# A nanobody against a Flavobacteriales DUF721 protein

A lone methionine sat amid the glutamates, leucines and basic residues of a mostly helical site on the target, a DUF721 domain-containing protein from Flavobacteriales. All structures and outcomes here were computed from predicted interfaces rather than measured.

Target sequence: MRSQEKSIGEILKLMTREYGMELKLLQAQAIDAWYSEVPPVFKEHISEVFMLERKLIVRLDDDVLRHELHYHRSTLVERINGHLDRPLVQEIILK

Starting nanobody: DVQLVESGGGLVQPGGSLRLSCAASESIFSGNIMAWYRQGPGEQRELVAVISSGGITVYADSVKGRFTISRDNAKNMVYLLMSNLRPEDTAVYYCNRLHGEPWGQGTQVTVSS

Here is the predicted structure of the unmutated complex.
Amino acid sequence: MRSQEKSIGEILKLMTREYGMELKLLQAQAIDAWYSEVPPVFKEHISEVFMLERKLIVRLDDDVLRHELHYHRSTLVERINGHLDRPLVQEIILK
Amino acid sequence: DVQLVESGGGLVQPGGSLRLSCAASESIFSGNIMAWYRQGPGEQRELVAVISSGGITVYADSVKGRFTISRDNAKNMVYLLMSNLRPEDTAVYYCNRLHGEPWGQGTQVTVSS
């Protein structure tokens, strides 16, 4: 006695959900990695951190900090991705 | 050579709780996203919960708030604490690294009214 046949649509729905859960996990890891790479003293100047697909969005209330981090964006992307089970982040957007 | 051993399944009444355990080889476990899947009668295996190497978790909507995945990196162990169980949770439960093969034998969970 074997399982009944599954439609291609059912199989694709399951695969899509699995990829969605992985994306959410990697996005959460990226946010955690961001905070581990940025010194804690800067946390009071960060008003918002979130992922939009493969972009890490960081909103800051300090122009000097935003300018400083802008020059290190490529290095931060590399370091953040190094913390993840798989690389995810393509770019950091400072607002 | 046994790489994945699931245990802790059983027969439980609706509303009950069970704690599943998974012993994994270091090659499967170390540094990887670990997951619990389940397969109900006549159904495809589906992802239930995932946990990153650092402990960040994501759940399928059907189990969110009722199931808790956890891991012990020192022992290469993954756990699934299931509470408020429903007949729909009846399945063979499997652990693996995310997208991993091959599979262990799984552990049967039966929720019977």

Numbering ran sequentially along each chain, not by an antibody scheme. The binder's CDR2 loop initially covered target Met21 and Leu25, CDR3 met Glu18 and Glu22, and CDR1 reached Asp85. Every swap was made in the binder.

## 1. G31R and I51L

Gly31 in CDR1 only grazed target Asp85, as Ile51 in CDR2 did target Leu25. Together, the swaps decreased predicted affinity. Both new residues stayed peripheral, while contacts with target Lys6 and Tyr19 disappeared, suggesting an indirect cost.

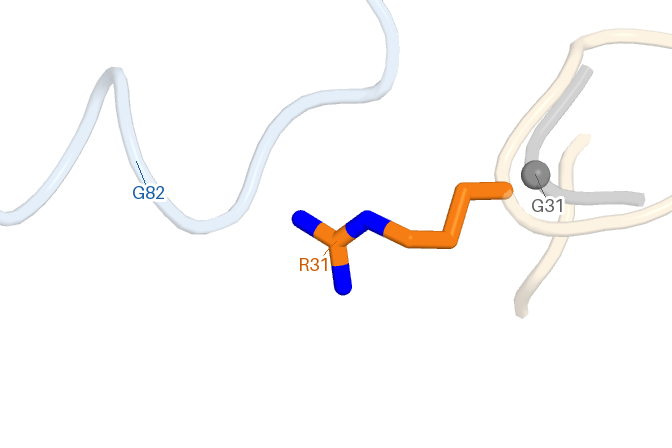
G31R near target Gly82, with the old residue gray, the new orange and the target blue. Throughout, dashed lines are the polar contacts of just the one model drawn; some don't hold up in repeat predictions, and the text doesn't count them.

## 2. L98K and H99F

In CDR3, Leu98 rested against target Glu22, while His99 hydrogen-bonded to target Glu18 and Glu22. The modelled interaction suffered badly. No reliable pose emerged, but phenylalanine could not have supplied histidine's side-chain hydrogen bonds.

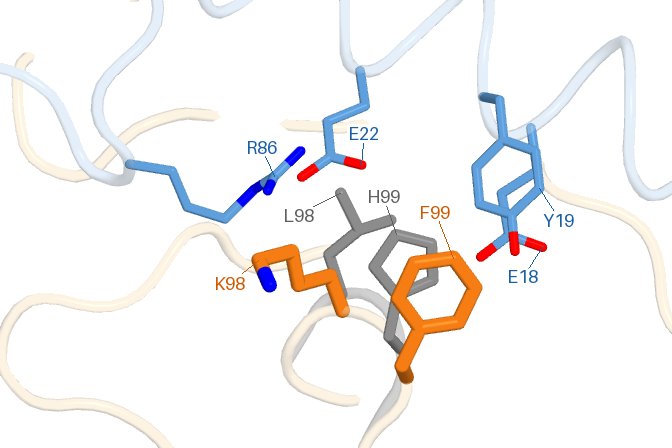
H99F and L98K overlaid on the earlier pose, near target Glu18, Tyr19 and Glu22.

## 3. G31S and V58A

Gly31 skimmed target Asp85, and Val58 in CDR2 nestled among target Met21, Lys24 and Leu25. With both swaps included, the binder was predicted to fall far short of the starting design. Ser31 remained marginal and Ala58 hardly reached target Met21, so lost hydrophobic packing seemed the likeliest cause.

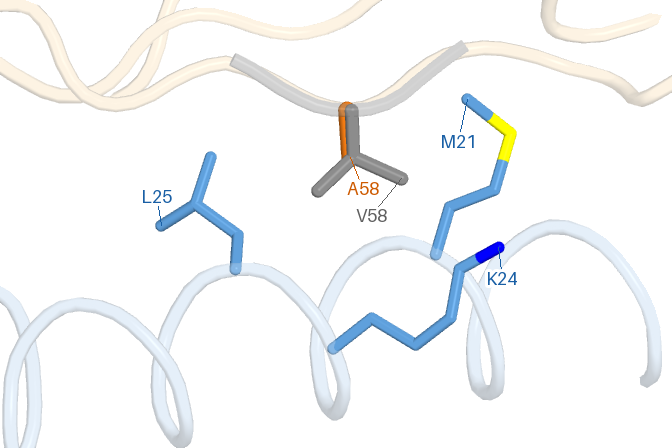
V58A beside target Met21, Lys24 and Leu25.

## 4. V58F and H99L

Val58 covered the target's Met21 patch, and His99 bonded to target Glu18 and Glu22. Next to the starting design, this variant was predicted to bind far worse. Its placement was uncertain. Phenylalanine may have crowded the helix, and leucine offered the glutamates no polar partner.

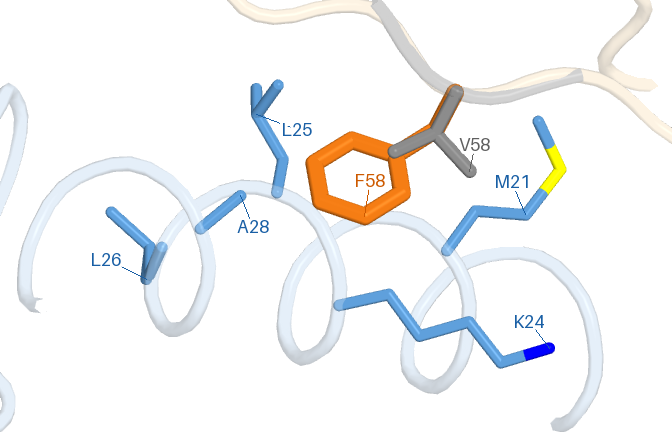
V58F overlaid on the earlier pose, near target Met21, Lys24 and Leu25.

## 5. N32S and S53N

Asn32 in CDR1 brushed target Asp85, to which Ser53 in CDR2 hydrogen-bonded. Carrying both swaps, the binder was expected to bind worse. Neither replacement held a contact, and binder Ile33 lost its backbone bond to that aspartate, suggesting a looser hold on the target loop.

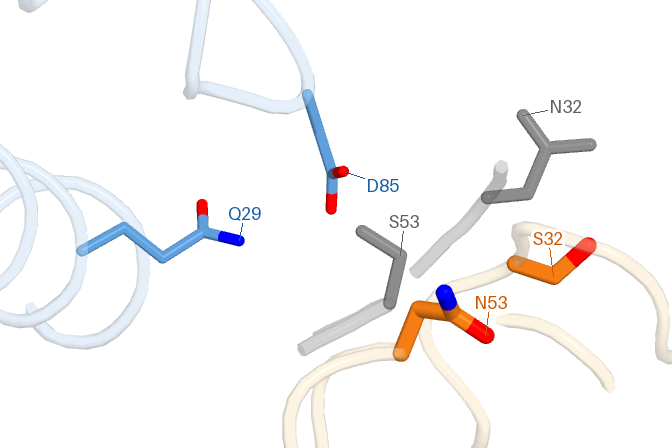
S53N and N32S with target Gln29 and Asp85.

## 6. S52V and L98Y

Ser52 in CDR2 lay against target Leu25 and Gln29, and Leu98 against target Glu22. With these swaps in place, predicted binding fell sharply. No dependable pose resulted, perhaps because one or both larger side chains lacked room.

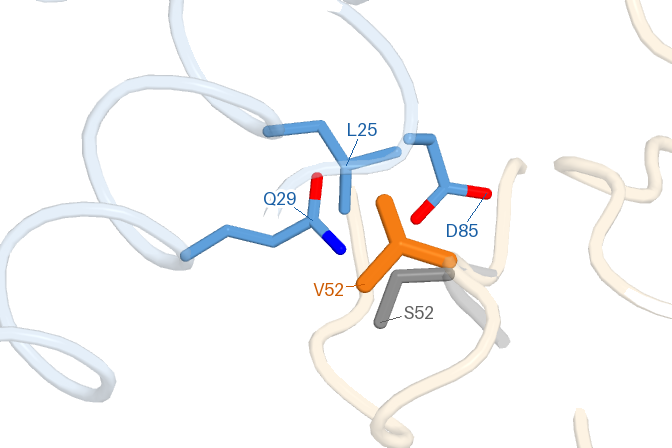
S52V overlaid on the earlier pose, near target Leu25, Gln29 and Asp85.

## 7. G54T and L98I

Gly54 in CDR2 had no steady partner, while Leu98 touched target Glu22. The paired change increased predicted affinity, making this the best design so far. Thr54 hydrogen-bonded to target Gln29, and Ile98 reached target Glu18 as well as Glu22. Binder Tyr37 also gained packing. These additions apparently outweighed lost contacts with target Lys6 and a lost backbone bond to Asp85.

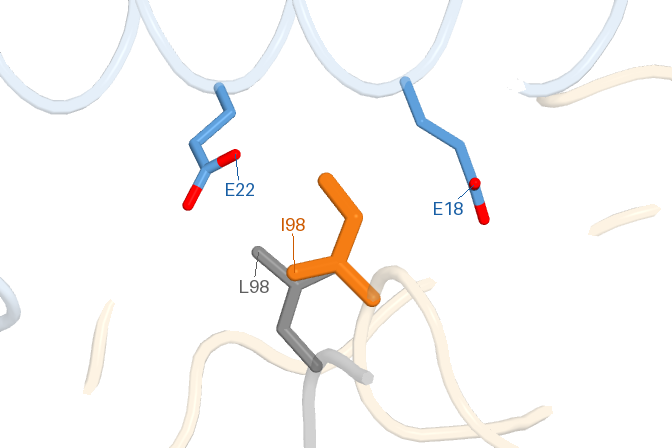
L98I beside target Glu18 and Glu22.

## 8. I56N and I98L

Ile56 in CDR2 leaned on target Ala28 and Gln29, and Ile98 on target Glu18 and Glu22. The computed interaction benefited, and both swaps were kept alongside G54T. Asn56 preserved the packing and added a hydrogen bond to target Asp32, while the restored Leu98 touched both glutamates. An amide facing an acid plausibly explained the gain, though it was not tested alone.

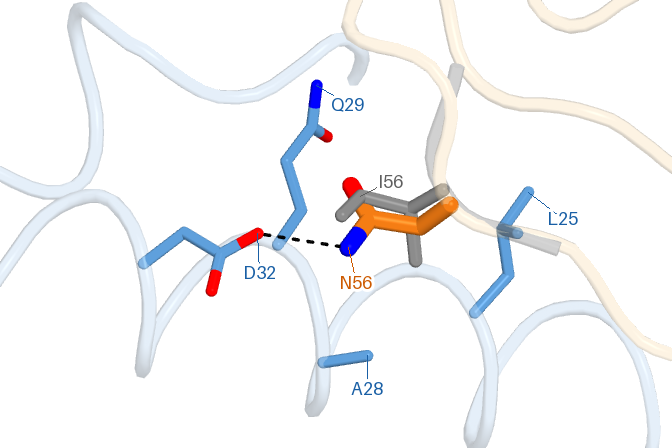
I56N among target Leu25, Ala28, Gln29 and Asp32.

## 9. N32D and V50Q

Asn32 lay at the fringe of target Asp85, and Val50 in CDR2 met target Leu25. With this pair included, the binder was predicted to greatly underperform the best design so far. It could not be placed reliably. Repulsion between aspartates, or a polar amide against leucine, may have contributed.

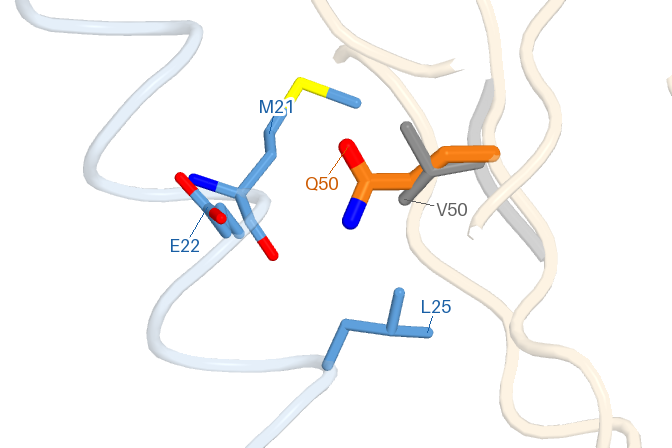
V50Q overlaid on the earlier pose, near target Met21, Glu22 and Leu25.

## 10. N32G and H99R

Asn32 grazed target Asp85, while His99 bonded to target Glu18 and Glu22 and touched Tyr19. Next to the best design so far, this variant was predicted to bind better, and both swaps were carried forward. Arg99 lay along target Glu18 and formed a salt bridge with Glu22. Positive charge probably suited this acidic patch, although the peripheral Gly32 could also have helped.

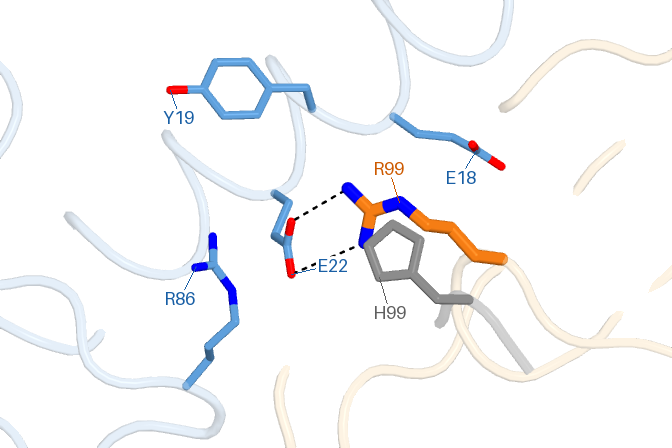
H99R with target Glu18, Tyr19, Glu22 and Arg86.

## 11. S53A and L98A

Ser53 held target Asp85 through backbone and side-chain hydrogen bonds, and Leu98 contacted target Glu18 and Glu22. Carrying both alanines, the binder was expected to bind far worse. Its pose was unresolved, possibly because it had shed both a bonding hydroxyl and packing surface.

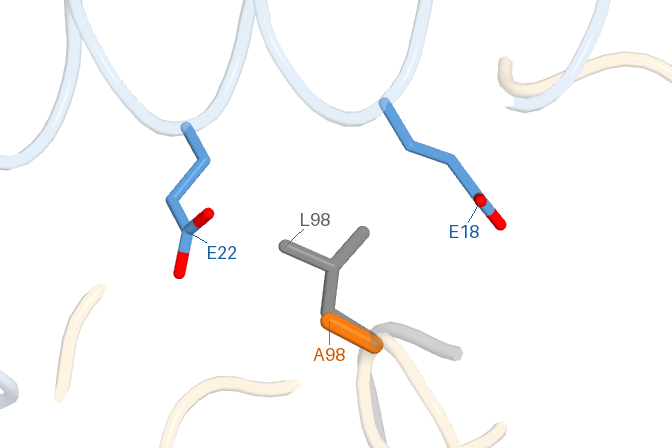
L98A overlaid on the earlier pose, near target Glu18 and Glu22.

## 12. I51L and S53G

Ile51 scarcely met target Leu25, whereas Ser53 bonded to target Asp85. With these swaps in place, modelled binding fell steeply. The binder shifted, neither new residue kept a contact, and Thr54 lost its bond to target Gln29. Removing the serine may have unmoored CDR2.

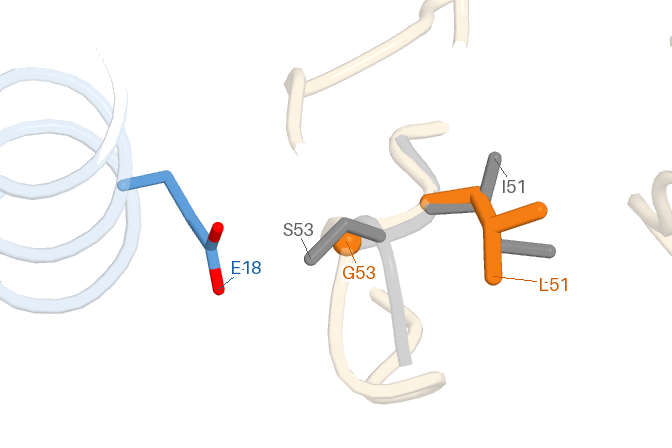
S53G and I51L with target Glu18, the old binder overlaid on the new pose.

## 13. Y59W and R99G

Tyr59 in CDR2 brushed target Met21, and Arg99 paired with target Glu22. The change decreased predicted affinity. Trp59 gained nothing from its larger ring and Gly99 only skimmed target Glu18, pointing to the missing salt bridge and packing as likely costs.

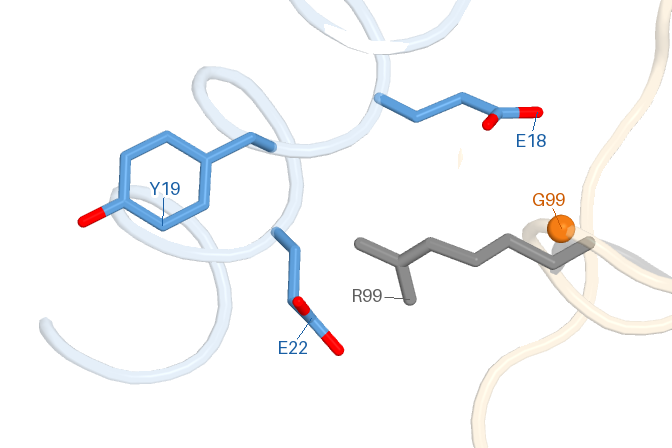
R99G beside target Glu18, Tyr19 and Glu22.

## 14. S52I and Y59F

Ser52 sat against target Leu25, and Tyr59 lightly touched target Met21. The predicted interaction suffered greatly, leaving no trustworthy pose. As in variant 6, a branched side chain at position 52 may have been too bulky, though neither variant isolated it.

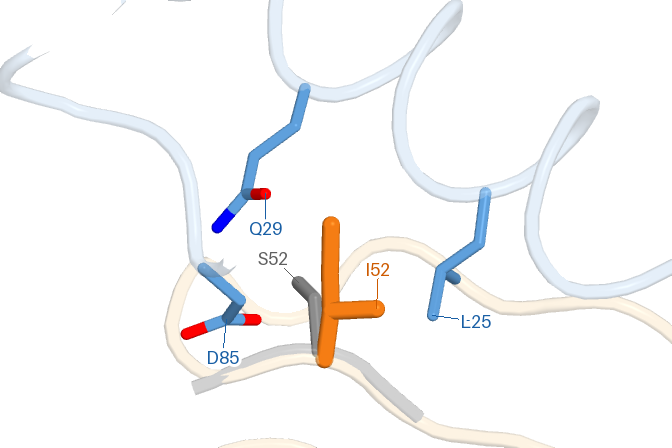
S52I overlaid on the earlier pose, near target Leu25, Gln29 and Asp85.

## 15. V50N and R99H

Val50 covered target Met21 and Leu25, while Arg99 engaged target Glu18 and Glu22. With both swaps included, the binder was expected to trail the best design so far by a wide margin. The pose moved and both positions disengaged. Histidine had bonded well at position 99 earlier, so suspicion fell more on polar Asn50 facing a hydrophobic patch.

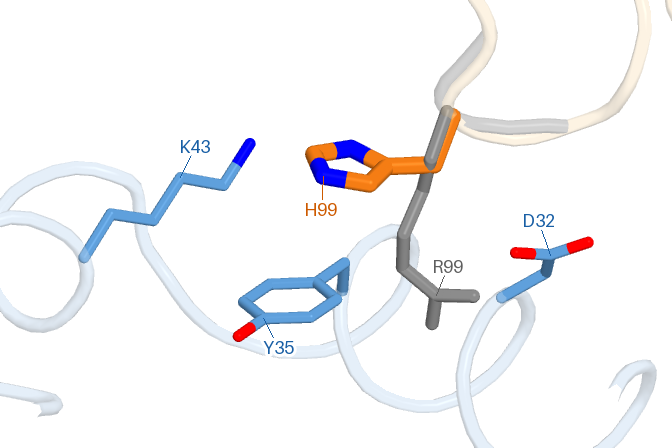
R99H with target Asp32, Tyr35 and Lys43, the old binder overlaid on the new pose.

## 16. I33L and V58L

Ile33 in CDR1 spanned target Leu25 and Asp85, and Val58 met target Met21, Lys24 and Leu25. Next to the best design so far, the variant was predicted to bind far worse. Both leucines kept those partners and Leu33 added target Glu22, while binder Ser52 and Asn56 lost some packing. The contacts did not explain so large a drop.

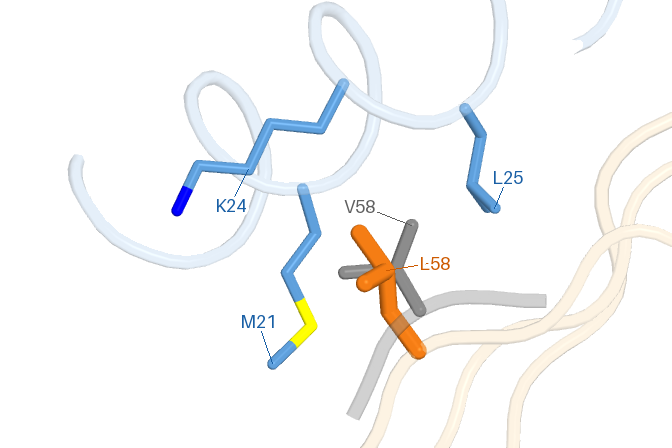
V58L against target Met21, Lys24 and Leu25.

## 17. G32N and T54G

Gly32 grazed target Asp85, and Thr54 hydrogen-bonded to target Gln29. Carrying these two reversions, the binder was modelled to bind worse. Asn32 stayed marginal and Gly54 lost the bond, consistent with a useful role for the threonine hydroxyl.

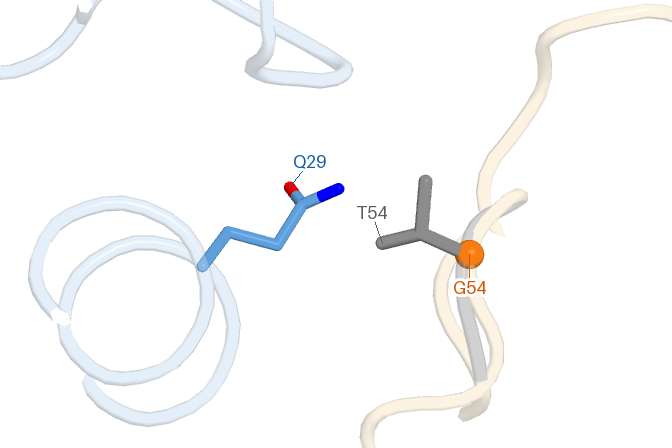
T54G beside target Gln29.

## 18. G32V and S53I

Gly32 bordered target Asp85, to which Ser53 was hydrogen-bonded. With both swaps in place, computed binding dropped heavily. Both replacements hardly touched the aspartate, and binder Tyr37 lost packing against target Glu18. Hydrophobic side chains were probably poor partners for the carboxylate.

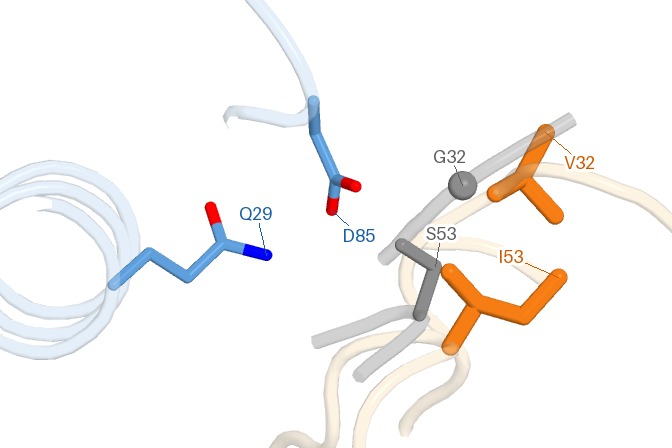
S53I and G32V with target Gln29 and Asp85.

## 19. L98V and R99N

Leu98 and Arg99 both engaged target Glu18 and Glu22. The double swap greatly decreased predicted affinity. No clear pose was found, but shorter reach and the loss of positive charge offered a plausible explanation.

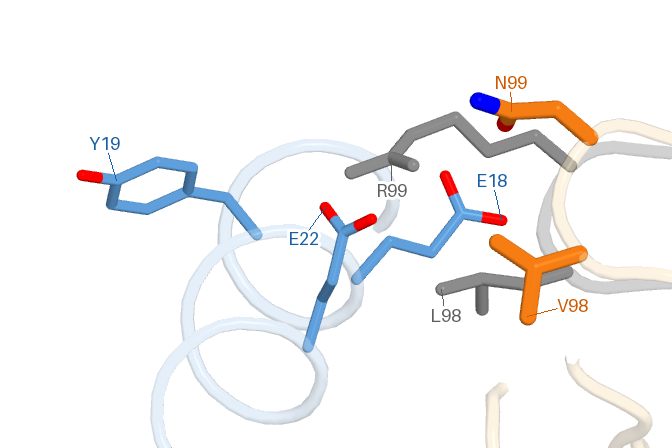
R99N and L98V overlaid on the earlier pose, near target Glu18, Tyr19 and Glu22.

## The final design

Variant 10 was the overall best, carrying N32G, G54T, I56N and H99R. Its interface was confidently modelled, and its predicted binding was far better than the starting design's.

Final sequence: DVQLVESGGGLVQPGGSLRLSCAASESIFSGGIMAWYRQGPGEQRELVAVISSTGNTVYADSVKGRFTISRDNAKNMVYLLMSNLRPEDTAVYYCNRLRGEPWGQGTQVTVSS

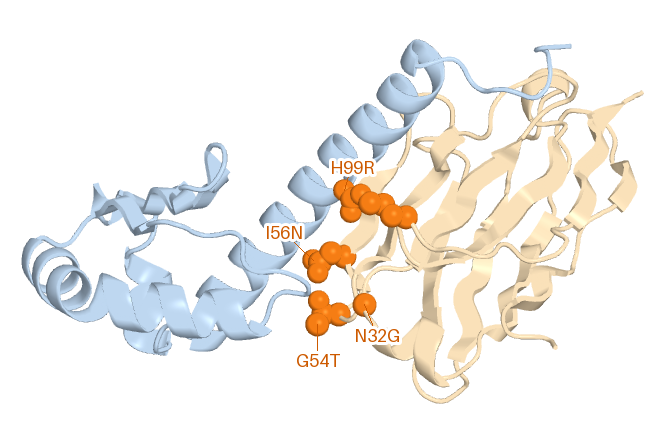
The final complex, with the target pale blue, the binder pale orange and the changed side chains as orange spheres.

## What the target wanted

Because swaps came in pairs, preferences at single positions remained inferences. The predictions favored a closely fitted hydrophobic centre, with binder Ile33, Val50 and Val58 over the target's Met21 and Leu25 patch and a small Ser52 alongside. Around it they favored short hydrogen-bonding side chains: Ser53 for target Asp85, Thr54 for target Gln29 and Asn56 for target Asp32. At target Glu18 and Glu22, they favored the binder's Leu98 for packing and Arg99 for charge, supported by framework Tyr37.

The predictions disfavored variants that made binder position 50 polar, enlarged 52, replaced Ser53, resized Val58, moved 98 away from leucine or isoleucine, or left 99 without a side chain able to bond to the glutamates.